Mutations in a nanobody designed against bacterial phosphoribosyl-AMP cyclohydrolase

The nanobody covered a lysine-rich helix of bacterial phosphoribosyl-AMP cyclohydrolase, together with neighboring loops and strands that carried hydrophobic and acidic side chains. All structures and binding effects described here were computed, and none were measured.

Target sequence: MDLIPAIVQDFESKEVLMLAWMNRNSIKLTSKTGKATYWSRSRSEIWVKGATSGHFQEVKEIKFDCDADAVLLLVKQIGVACHTGEMSCFHNLVNLEN

Starting nanobody: QVQLQESGGGLVQAGGSLRLSCVASGRITNSTGMVWFRQAPGKERKFVAAIVDTDTSYAESVKGRFTISRDNAKNTVHLQMNSLKPEDTAVYYCHSMTRRSIEGYWGKGTQVTVSS

Residues were numbered sequentially along each chain, without an antibody numbering scheme. Each candidate carried one nanobody mutation and was compared with the template, the best design up to that point.

The first candidate carried I102→D in CDR3, where the isoleucine had rested against target I78. The mutation was predicted to be damaging. No reliable binding arrangement emerged, possibly because a carboxylate was a poor partner for the hydrophobic I78.

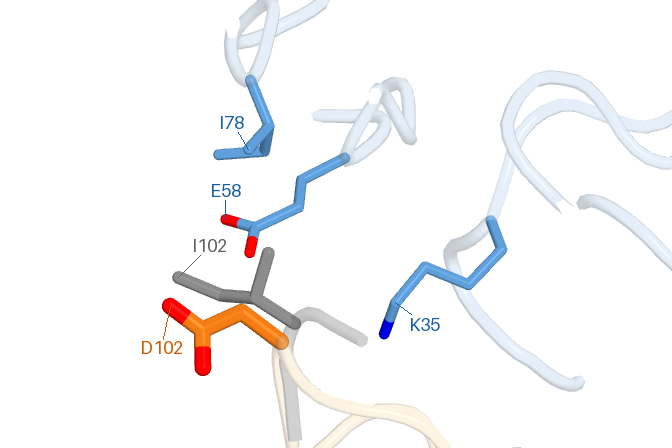
I102→D near target K35, E58 and I78, with the old side chain in gray, the new one in orange and target residues in blue. In every panel, a dashed line is a polar contact in that particular model; the description keeps to bonds found in a majority of the models.

In CDR2, S57→M replaced a serine that touched target I46. It was predicted to be tolerated, and the template stayed unchanged. Methionine lay against target N25 and L29 instead, while several contacts disappeared, including the backbone hydrogen bond from nanobody T56 to N25. The gains and losses may have canceled out.

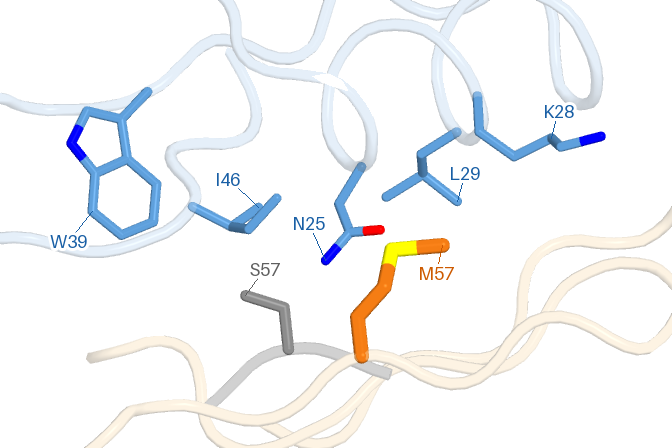
S57→M with target N25, K28, L29, W39 and I46.

S57→D placed an acid at the same position beside target I46. Here the prediction was a damaging effect, and the complex could not be modeled with confidence. Since uncharged methionine had been accepted, the likely cost was stripping water from a charge next to a hydrophobic residue.

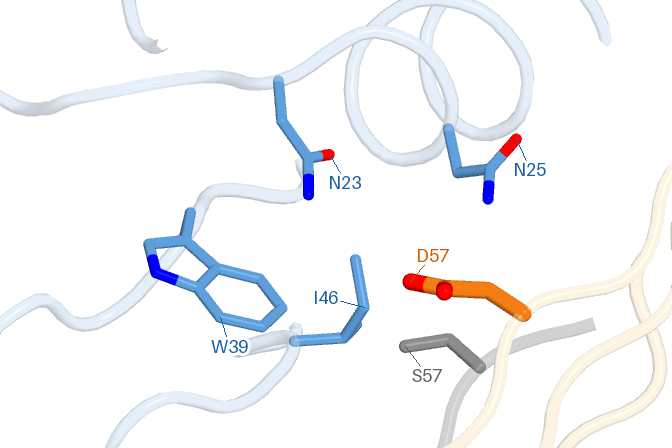
S57→D with target N23, N25, W39 and I46.

D55→Y altered a CDR2 aspartate that leaned on target K28 and formed a salt bridge with it. This candidate was predicted to be damaging and yielded no dependable complex. Either the missing charge or the bulky ring could have been responsible.

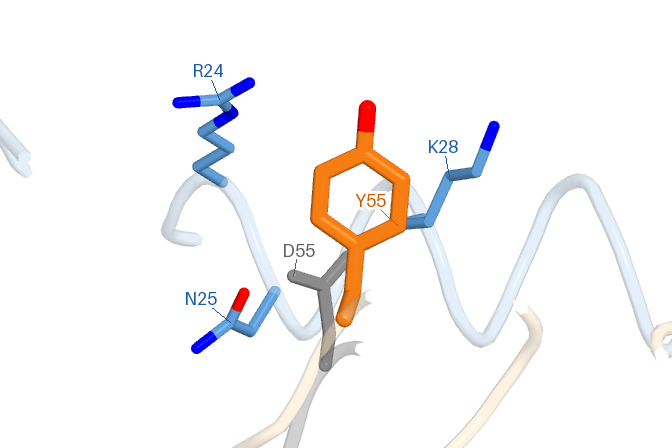
D55→Y with target R24, N25 and K28.

D55→F exchanged that partner of target K28 for a ring without a hydroxyl. It too was predicted to be damaging, with the nanobody's placement left uncertain. The tyrosine hydroxyl was therefore unlikely to have been the problem.

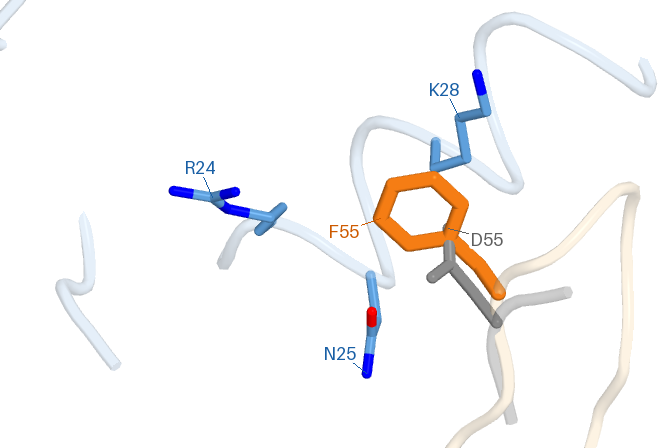
D55→F with target R24, N25 and K28.

D55→T substituted a small, neutral side chain for the aspartate paired with target K28. The change was predicted to be tolerated, though it did not displace the template. Threonine touched target N25 and K28, and nanobody A50 gained contact with target L29. The salt bridge thus appeared dispensable, which pointed to size or shape as the difficulty with the aromatic residues.

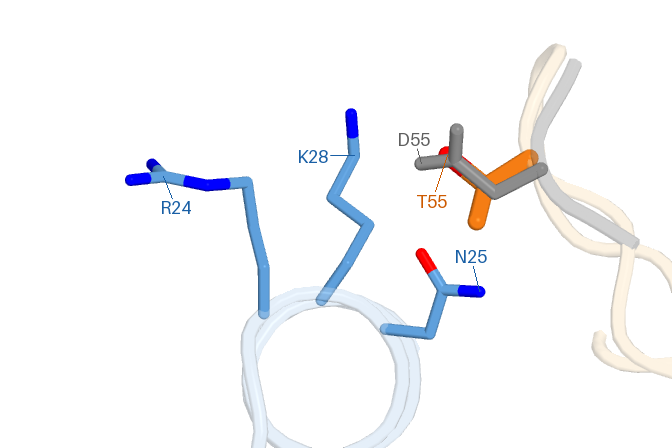
D55→T with target R24, N25 and K28.

Y58→P changed a CDR2 tyrosine that only grazed target S44. The mutation was predicted to be strongly advantageous, and this candidate became the template. Proline made no lasting target contact, but nanobody S57 gained a hydrogen bond to target N25. Nanobody D53 also gave up its salt bridge with target K32 and settled against K28. The benefit was probably indirect, with proline restricting the backbone in a way that suited the target helix.

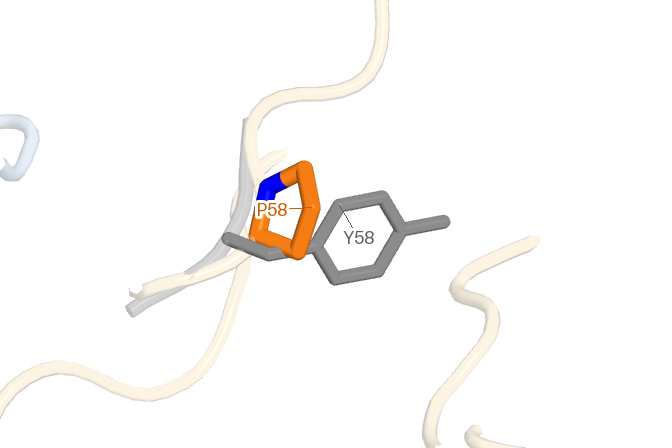
Y58→P, with no target residue close enough to be drawn.

R99→S shortened a CDR3 arginine that lay along target T33 and G34. Its side chain had hydrogen-bonded to the backbone of target S31, and its own backbone to that of T33. A severely damaging effect was predicted, and no credible complex was obtained. Serine presumably could not reach the end of the target helix, where exposed carbonyls offered natural partners for arginine.

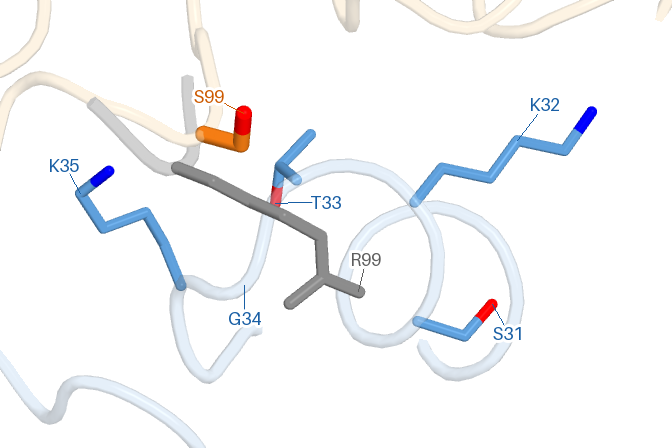
R99→S with target S31, K32, T33, G34 and K35.

G33→N added a side chain to a CDR1 glycine that faintly touched target L29 and T33. This was predicted to be highly damaging. The models gave no trustworthy pose, suggesting that there was little room against the helix or that the loop needed a backbone shape favored by glycine.

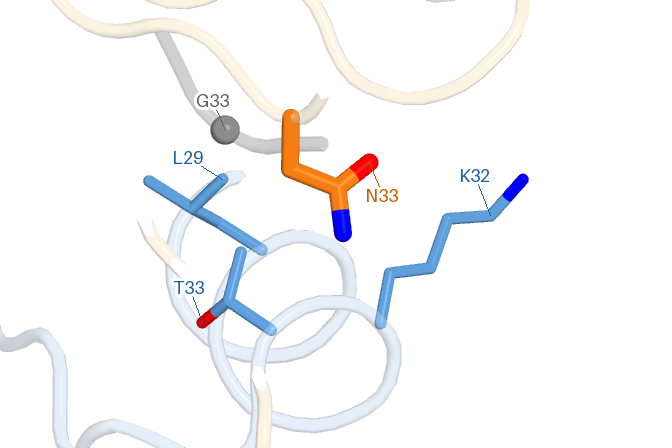
G33→N with target L29, K32 and T33.

At the base of CDR3, H95→F replaced a histidine with no consistent target contact. It was predicted to be advantageous and was carried forward with P58. Phenylalanine packed against target A51 and F56. Elsewhere, nanobody I102 gained contact with target E58, and R99 lost its packing on target T33. The nonpolar ring probably matched the hydrophobic patch better than histidine had.

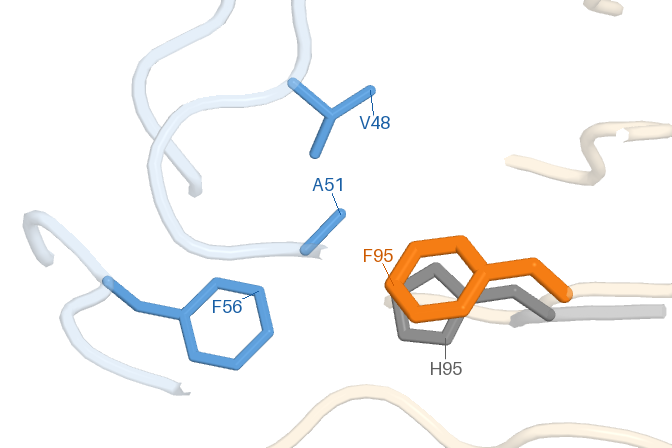
H95→F with target V48, A51 and F56.

I102→Y enlarged the CDR3 isoleucine, which by then touched target E58 and I78. The effect was predicted to be damaging. Tyrosine only brushed target K35, F56 and E58 and lost the I78 contact, although nanobody W106 gained a hydrogen bond to the backbone of target A51. Like aspartate, it seemed unable to reproduce the fit of a branched aliphatic side chain.

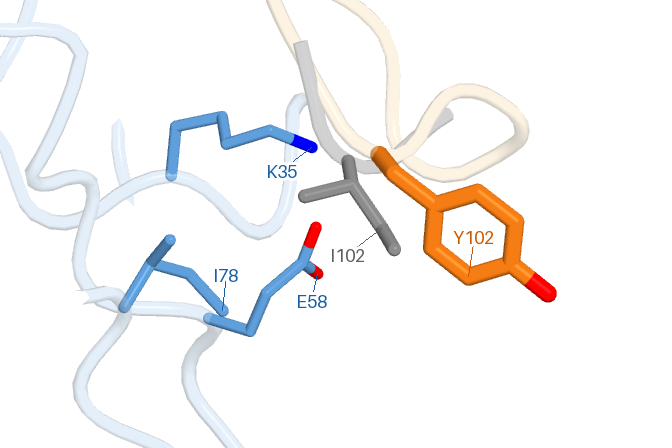
I102→Y with target K35, E58 and I78.

T98→S removed a methyl group from a CDR3 residue whose backbone hydrogen-bonded to target K35. The predictions indicated that it was tolerated, and the template was retained. Serine kept the bond, as expected for a main-chain interaction. Nanobody R45 and W106 gained hydrogen bonds while D53 and T56 lost contacts with the target helix, with no clear net effect.

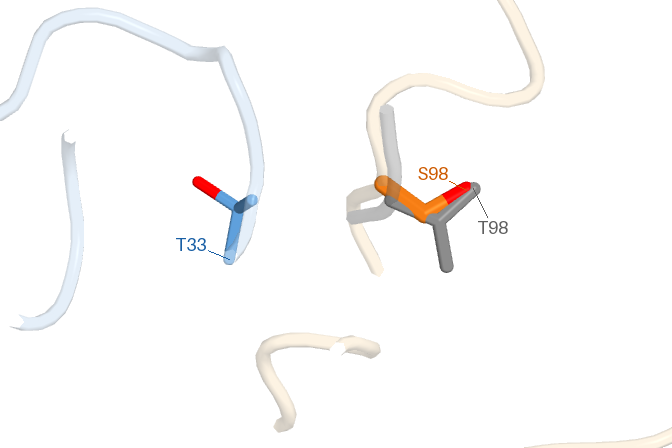
T98→S with target T33.

E103→G removed a CDR3 glutamate side chain that made only slight contact with target F56. This candidate was predicted to be advantageous and became the template, keeping P58 and F95. The glycine backbone hydrogen-bonded to target E58. Nanobody S31 and F37 regained contact with target K32 and A51, respectively, while D53, F95 and I102 each lost a packing contact. Removing a negative charge near E58 and adding flexibility may both have helped the loop approach.

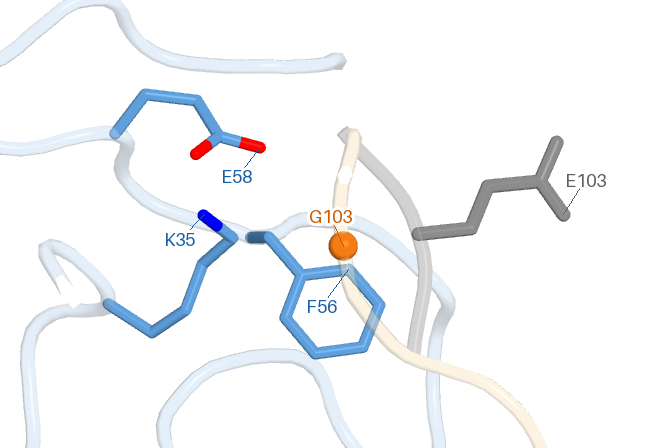
E103→G with target K35, F56 and E58.

G33→P put a rigid ring in place of the CDR1 glycine beside target L29 and T33. It was predicted to be severely damaging. Proline did pack against target L29, K32 and T33, and other contacts formed, but nanobody S57 lost its hydrogen bond to target N25, and nanobody S31 and D55 lost packing on the helix. The added contacts did not explain the outcome. As with asparagine, crowding or an altered backbone was the plausible cause.

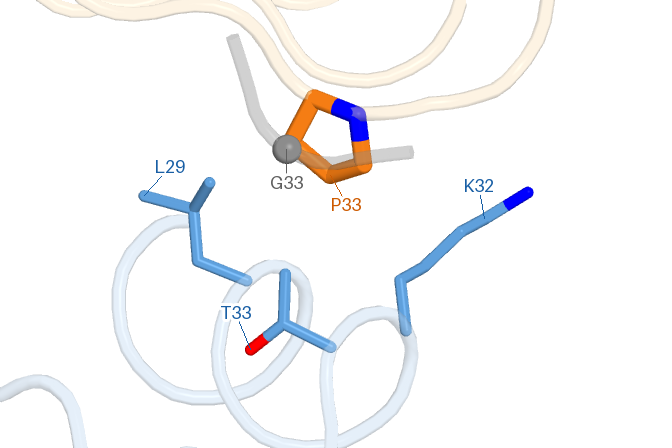
G33→P with target L29, K32 and T33.

S57→D was tested on the current template, in which the serine hydrogen-bonded to target N25 and touched I46. Once more it was predicted to be damaging. Aspartate kept both interactions and also packed on N25. Nanobody D53 regained packing on target K28, while nanobody S31 and F37 lost contact with target K32 and A51. The retained hydrogen bond apparently did not offset the cost of a charge beside I46.

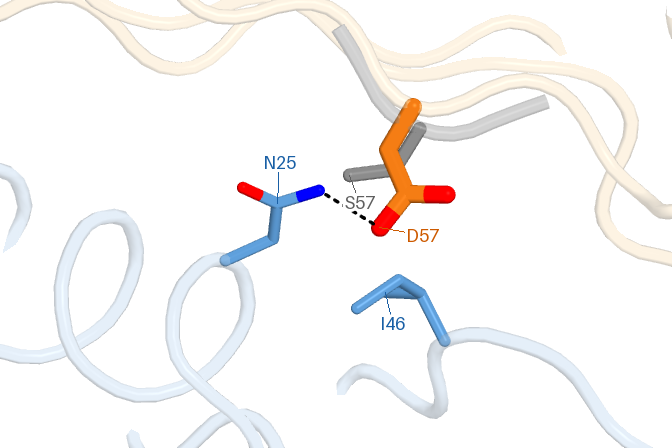
S57→D with target N25 and I46.

F95→V reduced the ring that rested on target F56 to a short, branched side chain. The predicted effect was strongly damaging, and no well-defined complex was found. Hydrophobicity alone seemed insufficient, as valine probably lacked the reach and flat face needed to meet F56.

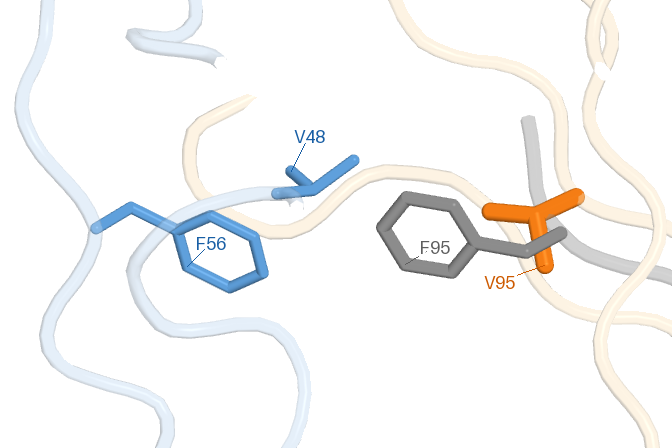
F95→V with target V48 and F56.

The best design combined Y58→P, H95→F and E103→G. It was predicted to bind far better than the starting nanobody, and its interface was modeled with confidence.

Final nanobody: QVQLQESGGGLVQAGGSLRLSCVASGRITNSTGMVWFRQAPGKERKFVAAIVDTDTSPAESVKGRFTISRDNAKNTVHLQMNSLKPEDTAVYYCFSMTRRSIGGYWGKGTQVTVSS

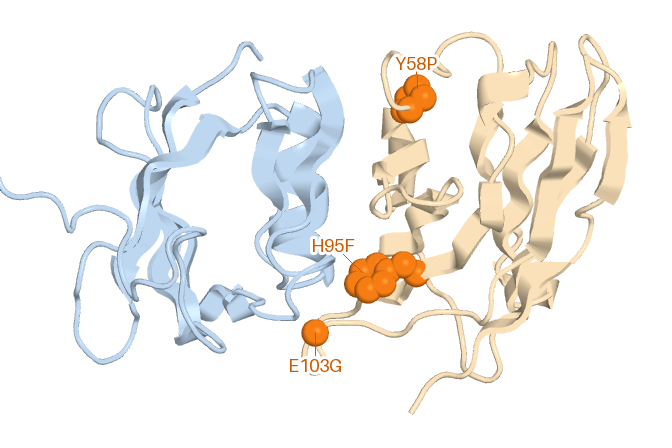
The whole final complex, with the target in pale blue, the nanobody in pale orange and the side chains that differ from the start as orange spheres.

Along the target helix, the predictions favored a close approach, with glycine at nanobody position 33 and the long arginine at 99 reaching the backbone of target S31. In the final model, nanobody V52 packed on target K28, L29 and K32, while nanobody D53 and D55 paired with target K28, and D55 also with R24. Position 55 suited a small polar residue, charged or not, and position 57 an uncharged one. Proline was favored at 58, apparently for its effect on the backbone.

On the adjoining surface, the predictions favored phenylalanine at nanobody position 95 against target F56, isoleucine at 102, and glycine at 103 near target E58. Nanobody F37, F47, M97 and W106 supplied further packing, and the backbones of T98 and S101 bonded to target K35, although of these only T98 was varied. The substitutions predicted to be worth avoiding were asparagine or proline at 33, aromatic rings at 55, aspartate at 57, valine at 95, serine at 99, and aspartate or tyrosine at 102.